Q: What surface of the target does this binder cover?

A: The binder, a nanobody, covers a helical patch of a bacterial transposon-transfer assisting protein, the loop that follows it, and the aromatic and acidic C-terminal tail. The structures are predicted and every binding outcome is inferred from them, with nothing measured.

Q: The target sequence is: MNTFTNDEINLMCIYTTGTKDGLTDALTAMREYLEPEETELRDLTDSVLEKLEALSDEDFAKLELFPDFDE

The starting nanobody is: QVQLQESGGGLVQAGGSLRLSCAASGYASSINWYGWYRQAPGKEREFVAAINRYGYTNYADSVKGRFTISRDNAKNTVYLQMNSLKPEDTAVYYCAALTYLNLRRQAYWGQGTQVTVSS

Co-folded model of the target and the binder:
């Protein structure tokens, strides 16, 4: 079982395009636009990117990055 | 605040089609995900379809191949094209939207529109 935090899951839901590579590309691109002061978002993004690198495409598909609108 | 207004519900014969619309207002440009949910009498509200701002979609198994969600970001509107309708699709259909403020989800719901599929 992966260990993504709620904030990490939310970040992934915001940027997902449906594949690990697409999400990685979107997060990498967003990271380049962060202001120097946005250290928390940068650190969160880097944490997600590192964890995504460690996942296979098969395990990524099991994450089911569809938000629950009731919560 | 986001306000959602559904339209397009009604009575249709089995095998027919309907197109639901949901217009968003207020902070509508900040909406990341739109969704459609439905609730039949005596049942829990259930997920139907969702689409994010990149066009990534998800569908409930019961509607795959029959329903299509789409969005028009310029009009802040989401649509649900419902084809090959069955009596089991009879429900109140709710539009929903998610924003992410400081990575926190906030959900908004419409009042619902009735869809009735007669056999």
């Amino acid at each position: 079982m992966n260990t993504f935090t709620n904030d990490e899951i939310n970040l992934m839901c915001i940027y997902t395009t449906g594949t690990k590579d697409g999400l990685t590309d979107a997060l990498t691109a967003m990271r380049e636009y962060l202001e120097p002061e946005e250290t928390e978002l940068r650190d969160l993004t880097d944490s997600v990117l590192e964890k995504l690198e460690a996942l296979s495409d098969e395990d990524f598909a099991k994450l089911e990055l569809f938000p629950d609108f009731d919560e | 605040q986001v306000q959602l207004q559904e339209s397009g519900g009604g009575l249709v014969q089995a095998g027919g089609s309907l197109r639901l619309s949901c217009a968003a207002s207020g902070y509508a440009s900040s909406i990341n995900w739109y969704g459609w949910y439905r609730q039949a009498p005596g049942k829990e509200r259930e997920f139907v379809a969702a689409i994010n701002r990149y066009g990534y979609t998800n569908y409930a198994d019961s509607v795959k191949g029959r329903f299509t969600i789409s969005r028009d970001n310029a009009k802040n509107t989401v649509y649900l094209q419902m084809n090959s309708l069955k009596p089991e699709d009879t429900a109140v259909y709710y539009c929903a939207a998610l924003t992410y403020l400081n990575l926190r989800r906030q959900a908004y719901w419409g009042q619902g529109t009735q869809v009735t599929v007669s056999s």

Numbering each chain sequentially, without an antibody scheme, which residues meet?

A: The target's Phe69 lies against the binder's Trp33, Tyr37, Ala50, Ala96, Leu98 and Trp109. CDR2 covers target residues Tyr15 to Gly18, while CDR3 meets the target helix at Asn10, Leu11 and Ile14. The binder's Arg45 and Arg105 pair with the tail's Asp70 and Glu71.

Q: What affinity change is expected for the binder mutation G35Y, in CDR1?

A: A large predicted decrease. The binder's Gly35 only grazes the target's Phe69, and with tyrosine there, no reliable binding pose emerges. The ring may crowd the space the tail occupies.

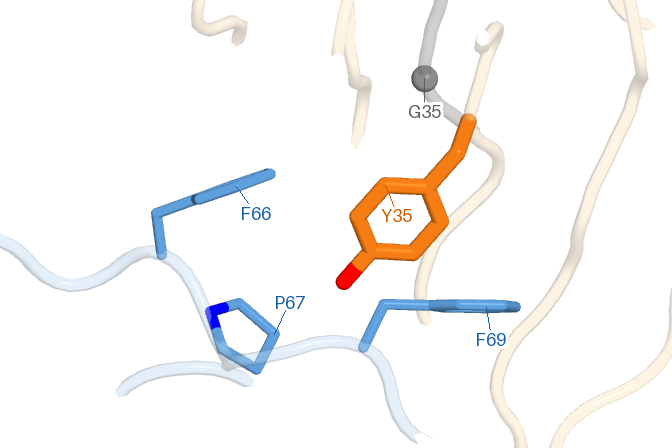
G35Y with target Phe66, Pro67 and Phe69, showing the old side chain in gray, the new in orange and target residues in blue. Throughout, dashed lines are the polar contacts of just the one model drawn; the text follows the consensus of the predictions, so the two can differ.

Q: What should I expect from R105K, in CDR3?

A: Expect roughly unchanged binding. Like arginine, lysine hydrogen-bonds to the backbone of the target's Asp68 and forms a salt bridge with its Glu71. A tie is not carried forward, so the starting design remains the running best.

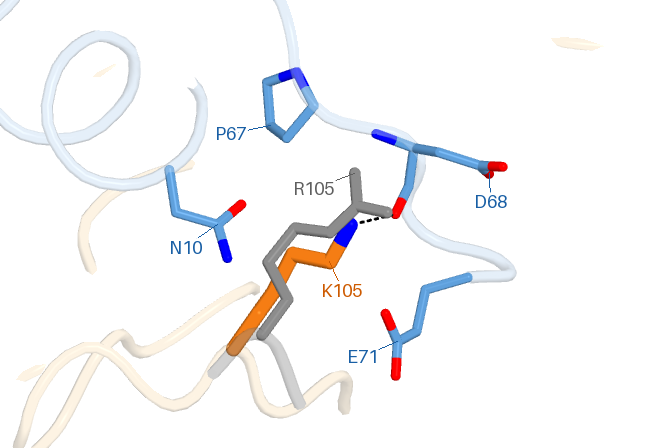
R105K with target Asn10, Pro67, Asp68 and Glu71.

Q: Is the Y100L mutant a better binder than the running best?

A: No, it is predicted to be poorer. Tyr100 in CDR3 rests against the target's Asn10 and Ile14, whereas leucine reaches only Ile14. The binder also loses Asn32's hydrogen bond, Ala50's packing and Arg105's salt bridge, so the broad ring may help seat the wider interface.

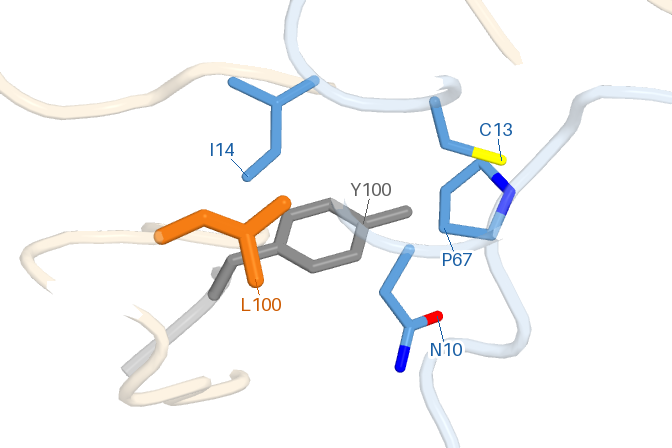
Y100L with target Asn10, Cys13, Ile14 and Pro67.

Q: Can L101Y be regarded as beneficial for engaging the target?

A: No, it is predicted to be inconsequential. Neither leucine nor tyrosine at this CDR3 position makes lasting contact with the target, which probably explains the indifference.

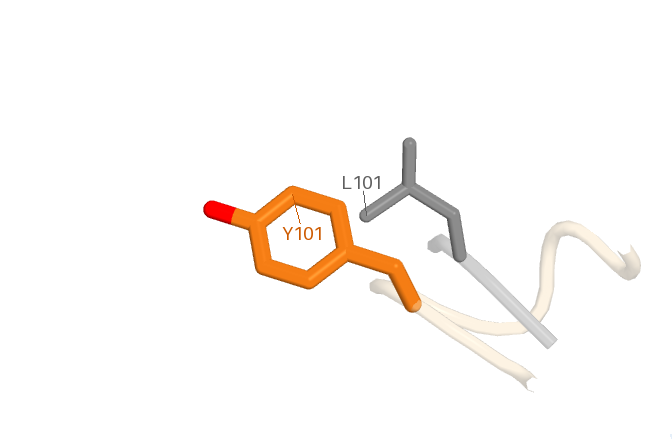
L101Y, with no target residue near enough to draw.

Q: Does combining G35Y, Y56F and R105Y raise binding?

A: It doesn't; it lowers predicted binding. The binder's Tyr35 now settles against the target's Phe66 and Phe69 and bonds to its Pro67 backbone. Phe56 in CDR2 keeps the target's Thr16 to Gly18 but loses Phe66. Tyr105 in CDR3 leaves the acidic residues for the target's Asn10, Ile14 and Pro67. Elsewhere, the binder's Trp33 and Ala50 lose hold of target Phe69, suggesting a shifted tail, though no single mutation can be blamed.

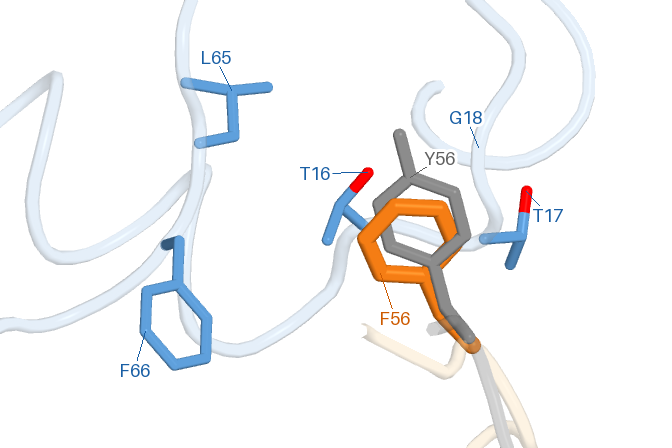
The Y56F mutation of this mutant, with target Thr16, Thr17, Gly18 and Phe66.

Q: Were the binder to carry N32S, how would it fare?

A: Likely better, by the prediction, and this becomes the running best. Asn32 in CDR1 hydrogen-bonds to the backbone of the target's Ile14, which serine merely brushes. The binder's Leu103 gains contact with target Asp7, but the contacts don't clearly explain the improvement.

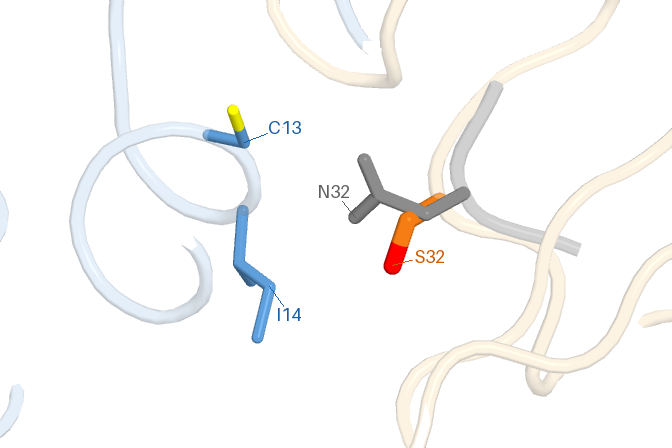
N32S with target Cys13 and Ile14.

Q: What is the expected affinity change for G35V, A97V and L98W together?

A: A large computed decrease. Beforehand, the binder's Gly35 and Ala97 skim the target's Phe69, and Leu98 of CDR3 presses on target Pro67 and Phe69. Afterwards, the complex has no dependable pose. All three mutations add bulk near one ring, so overcrowding is plausible, but their effects can't be separated.

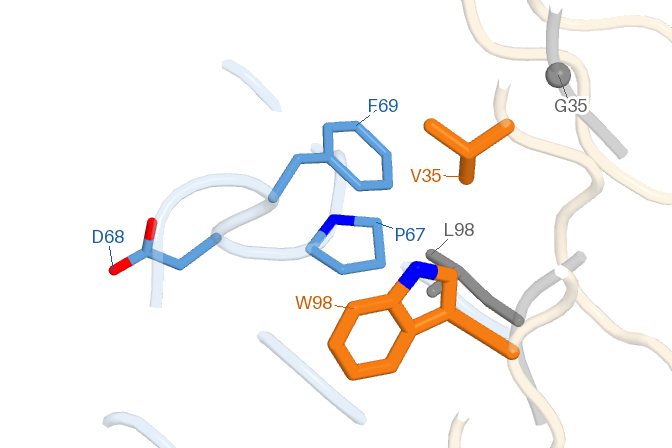
L98W and G35V with target Pro67, Asp68 and Phe69.

Q: What would you expect if A107S were applied?

A: Expect about the same binding. Ala107 in CDR3 hardly reaches the target's Phe69, while serine hydrogen-bonds to that residue's backbone. The new bond may only repay the cost of taking polar groups out of water. The running best keeps alanine.

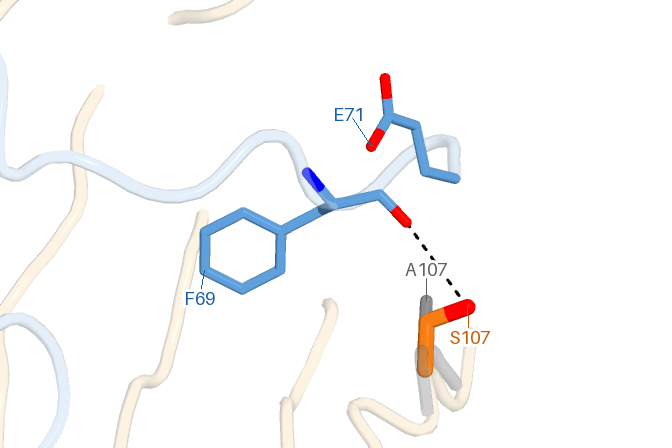
A107S with target Phe69 and Glu71.

Q: Does a mutant with Y56N, Y100F and R105K beat the running best?

A: No, it is modelled as a poorer binder. Tyr56 in CDR2 spans the target's Thr16, Thr17, Gly18 and Phe66, and asparagine retains only Thr17. The binder's Phe100 keeps its helix contacts and adds target Pro67. Its Lys105 bonds to the backbone of target Asp68 but lacks the salt bridge, and its Tyr37 loses a hydrogen bond that the running best makes to target Phe69.

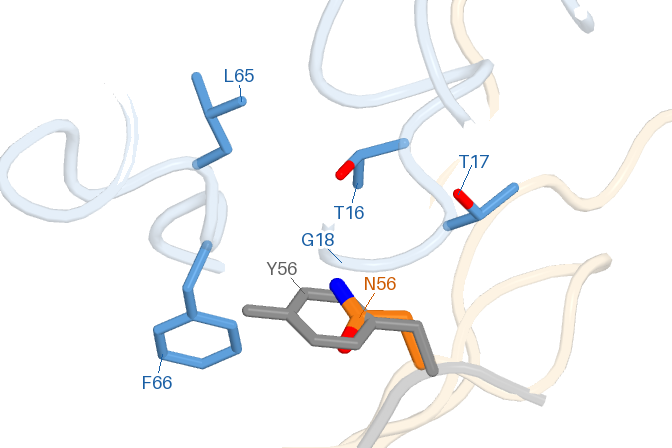
The Y56N mutation of this mutant, with target Thr16, Thr17, Gly18 and Phe66.

Q: Is Y56N beneficial on its own?

A: No, it is predicted to be detrimental. Asparagine again touches only the target's Thr17, and the binder's Leu103 trades target Asp7 for Leu44. This mutation alone is enough to cause a setback, probably because a short amide cannot cover the loop as a flat ring does.

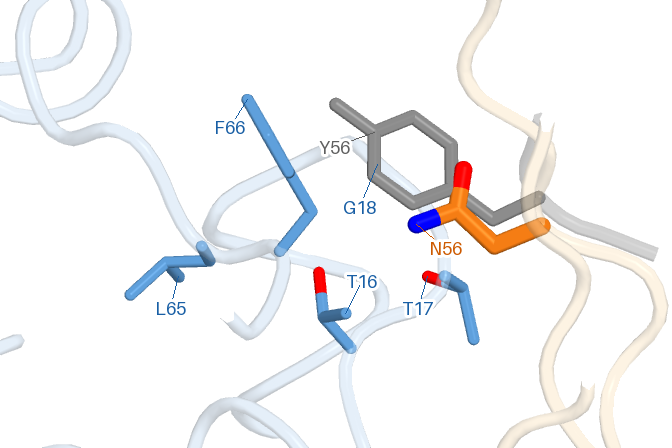
Y56N with target Thr16, Thr17, Gly18, Leu65 and Phe66.

Q: Say whether R105P raises binding.

A: It does in the prediction, and it joins N32S in the running best. Proline gives up the salt bridge to the target's Glu71 and only grazes its Asn10, but the binder's neighbouring Arg104 gains a salt bridge with target Asp7. Proline restricts the backbone, so it may hold CDR3 in a shape that suits the helix.

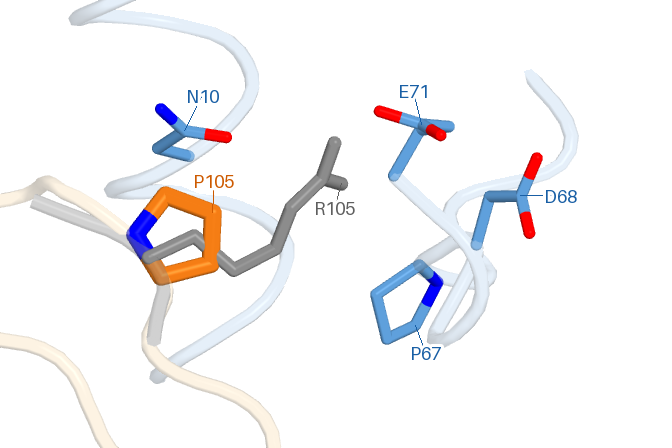
R105P with target Asn10, Pro67, Asp68 and Glu71.

Q: How would the binder fare carrying Y54M, L98I and A107S?

A: Its computed binding is better, so all three are carried forward. In CDR2, flexible Met54 adds the target's Thr16 to tyrosine's contacts with Tyr15 and Thr17. In CDR3, Ile98 keeps leucine's contacts with target Pro67 and Phe69, and Ser107 bonds to the latter's backbone. The target's Phe66 gains the binder's Phe47 and Ala50 as partners while losing Tyr56, and the binder's Tyr37 hydrogen bond and Arg45 salt bridge disappear. A107S alone is neutral in an earlier design, but the credit here can't be assigned.

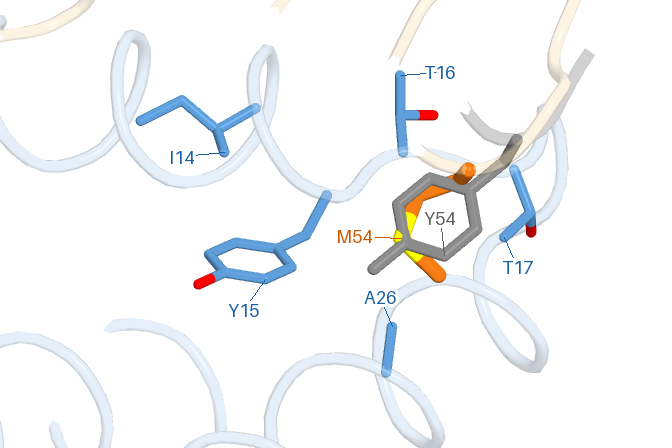
The Y54M mutation of this mutant, with target Tyr15, Thr16 and Thr17.

Q: What change in affinity is expected from G35W?

A: A steep predicted fall. Tryptophan lies against the target's Pro67 and Phe69, where glycine makes almost no contact, but the binder's Trp33 and Ser107 both lose their interactions with that phenylalanine. As with tyrosine, the added bulk seems to displace the tail from its other partners.

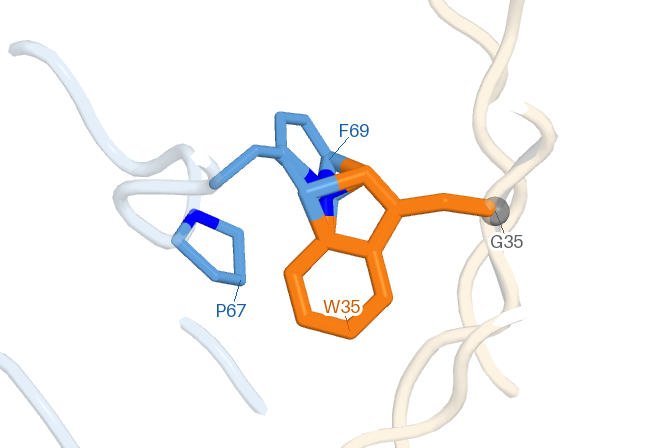
G35W with target Pro67 and Phe69.

Q: What should I expect from M54Y, I98L and Y100F together?

A: Expect weaker binding, likely. The binder's restored Tyr54 loses target Thr16, while its Leu98 and Phe100 keep the same partners as before. Its Arg45 salt bridge returns, but its Phe47 and Ala50 release the target's Phe66. That hints that the packing is worth more than the charge pair, although Y100F prevents a clean reading of the two reversions.

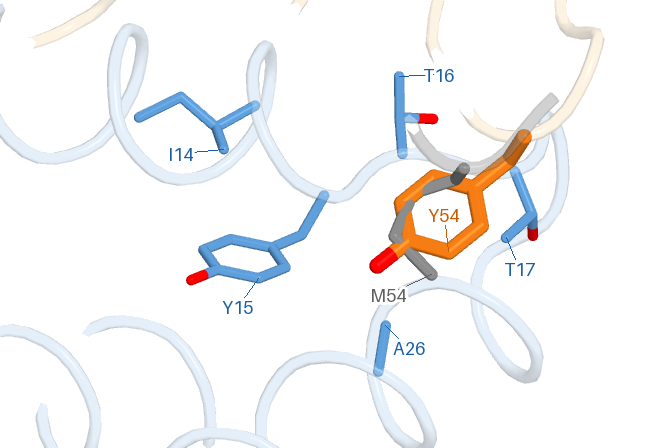
The M54Y mutation of this mutant, with target Tyr15, Thr16 and Thr17.

Q: Is the R104Q version better than the running best?

A: No, they're predicted to be on par. In the current design, Arg104 of CDR3 no longer holds a steady contact with the target. Glutamine adds a hydrogen bond to the target's Asp7 without evident benefit, and arginine stays.

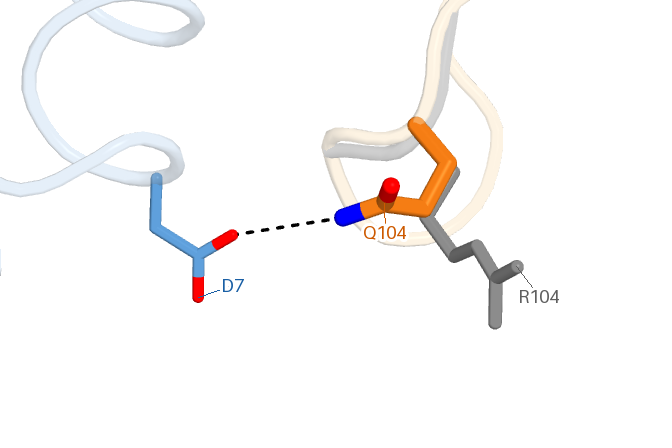
R104Q with target Asp7.

Q: Can I98E be considered helpful for engaging the target?

A: No, it is modelled as severely detrimental. Glutamate in CDR3 still touches the target's Phe69 but loses its Pro67, and the binder's Ala50 also parts from that phenylalanine. New contacts with target Ile14 and Ala26 don't compensate. A charge is probably costly among these nonpolar rings, especially a negative one beside an acidic tail.

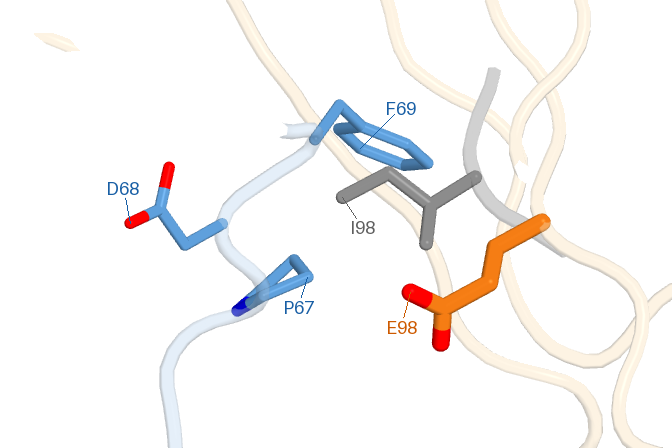
I98E with target Pro67, Asp68 and Phe69.

Q: Does Y56F raise binding?

A: It doesn't; predicted binding is flat, and tyrosine stays. Either ring at this CDR2 position covers the target's Thr16, Thr17 and Gly18. Set beside Y56N, this suggests that the ring matters and the hydroxyl is dispensable.

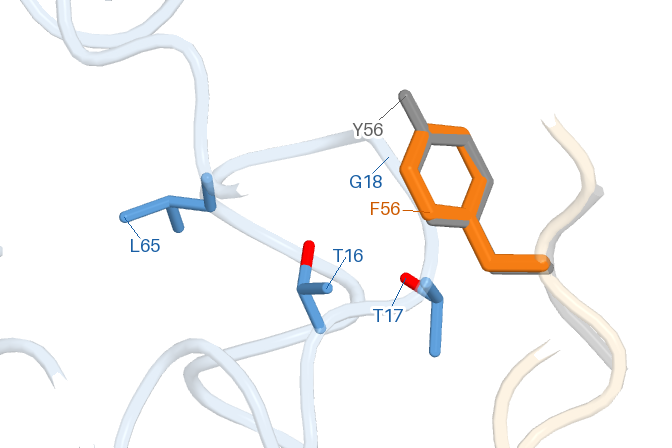
Y56F with target Thr16, Thr17, Gly18 and Leu65.

Q: Which design is best overall?

A: The one carrying N32S, Y54M, L98I, R105P and A107S. It is predicted to bind far better than the start, with a confidently modelled interface.

Its sequence is: QVQLQESGGGLVQAGGSLRLSCAASGYASSISWYGWYRQAPGKEREFVAAINRMGYTNYADSVKGRFTISRDNAKNTVYLQMNSLKPEDTAVYYCAAITYLNLRPQSYWGQGTQVTVSS

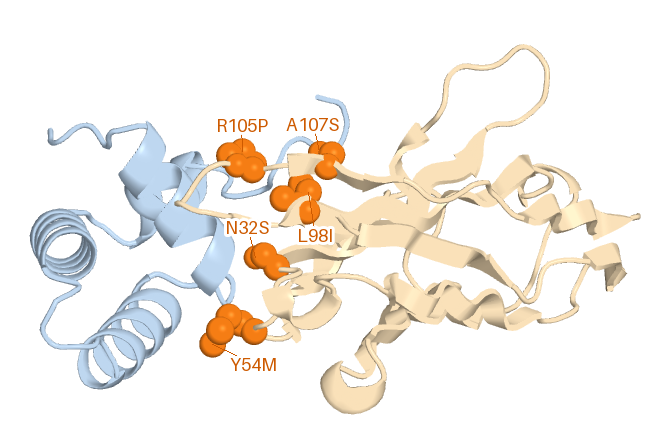
The whole final complex, with the target pale blue, the binder pale orange and side chains that differ from the start as orange spheres.

Q: What does this target want from a binder?

A: The predictions favor a roomy, largely nonpolar cradle for the target's Phe69, built from the binder's Trp33, Tyr37, Ala50, Ala96, Ile98 and Trp109. Glycine at binder position 35 appears to leave the necessary space, and a medium aliphatic side chain suits 98. Alongside, the binder's Trp33, Phe47, Ala50 and Asn58 hold the target's Phe66.

Over the target's loop, they favor an aromatic ring at binder position 56, with methionine at 54 as part of the best combination. Against the helix, they prefer tyrosine to leucine at binder position 100, supported by Leu103. Serine at 32 and proline at 105 are favored despite little direct contact.

They argue against bulk at binder position 35, a negative charge at 98, and removing the rings at 56 or 100. An added hydrogen bond alone brings little predicted gain, and the best design does without salt bridges to the acidic tail.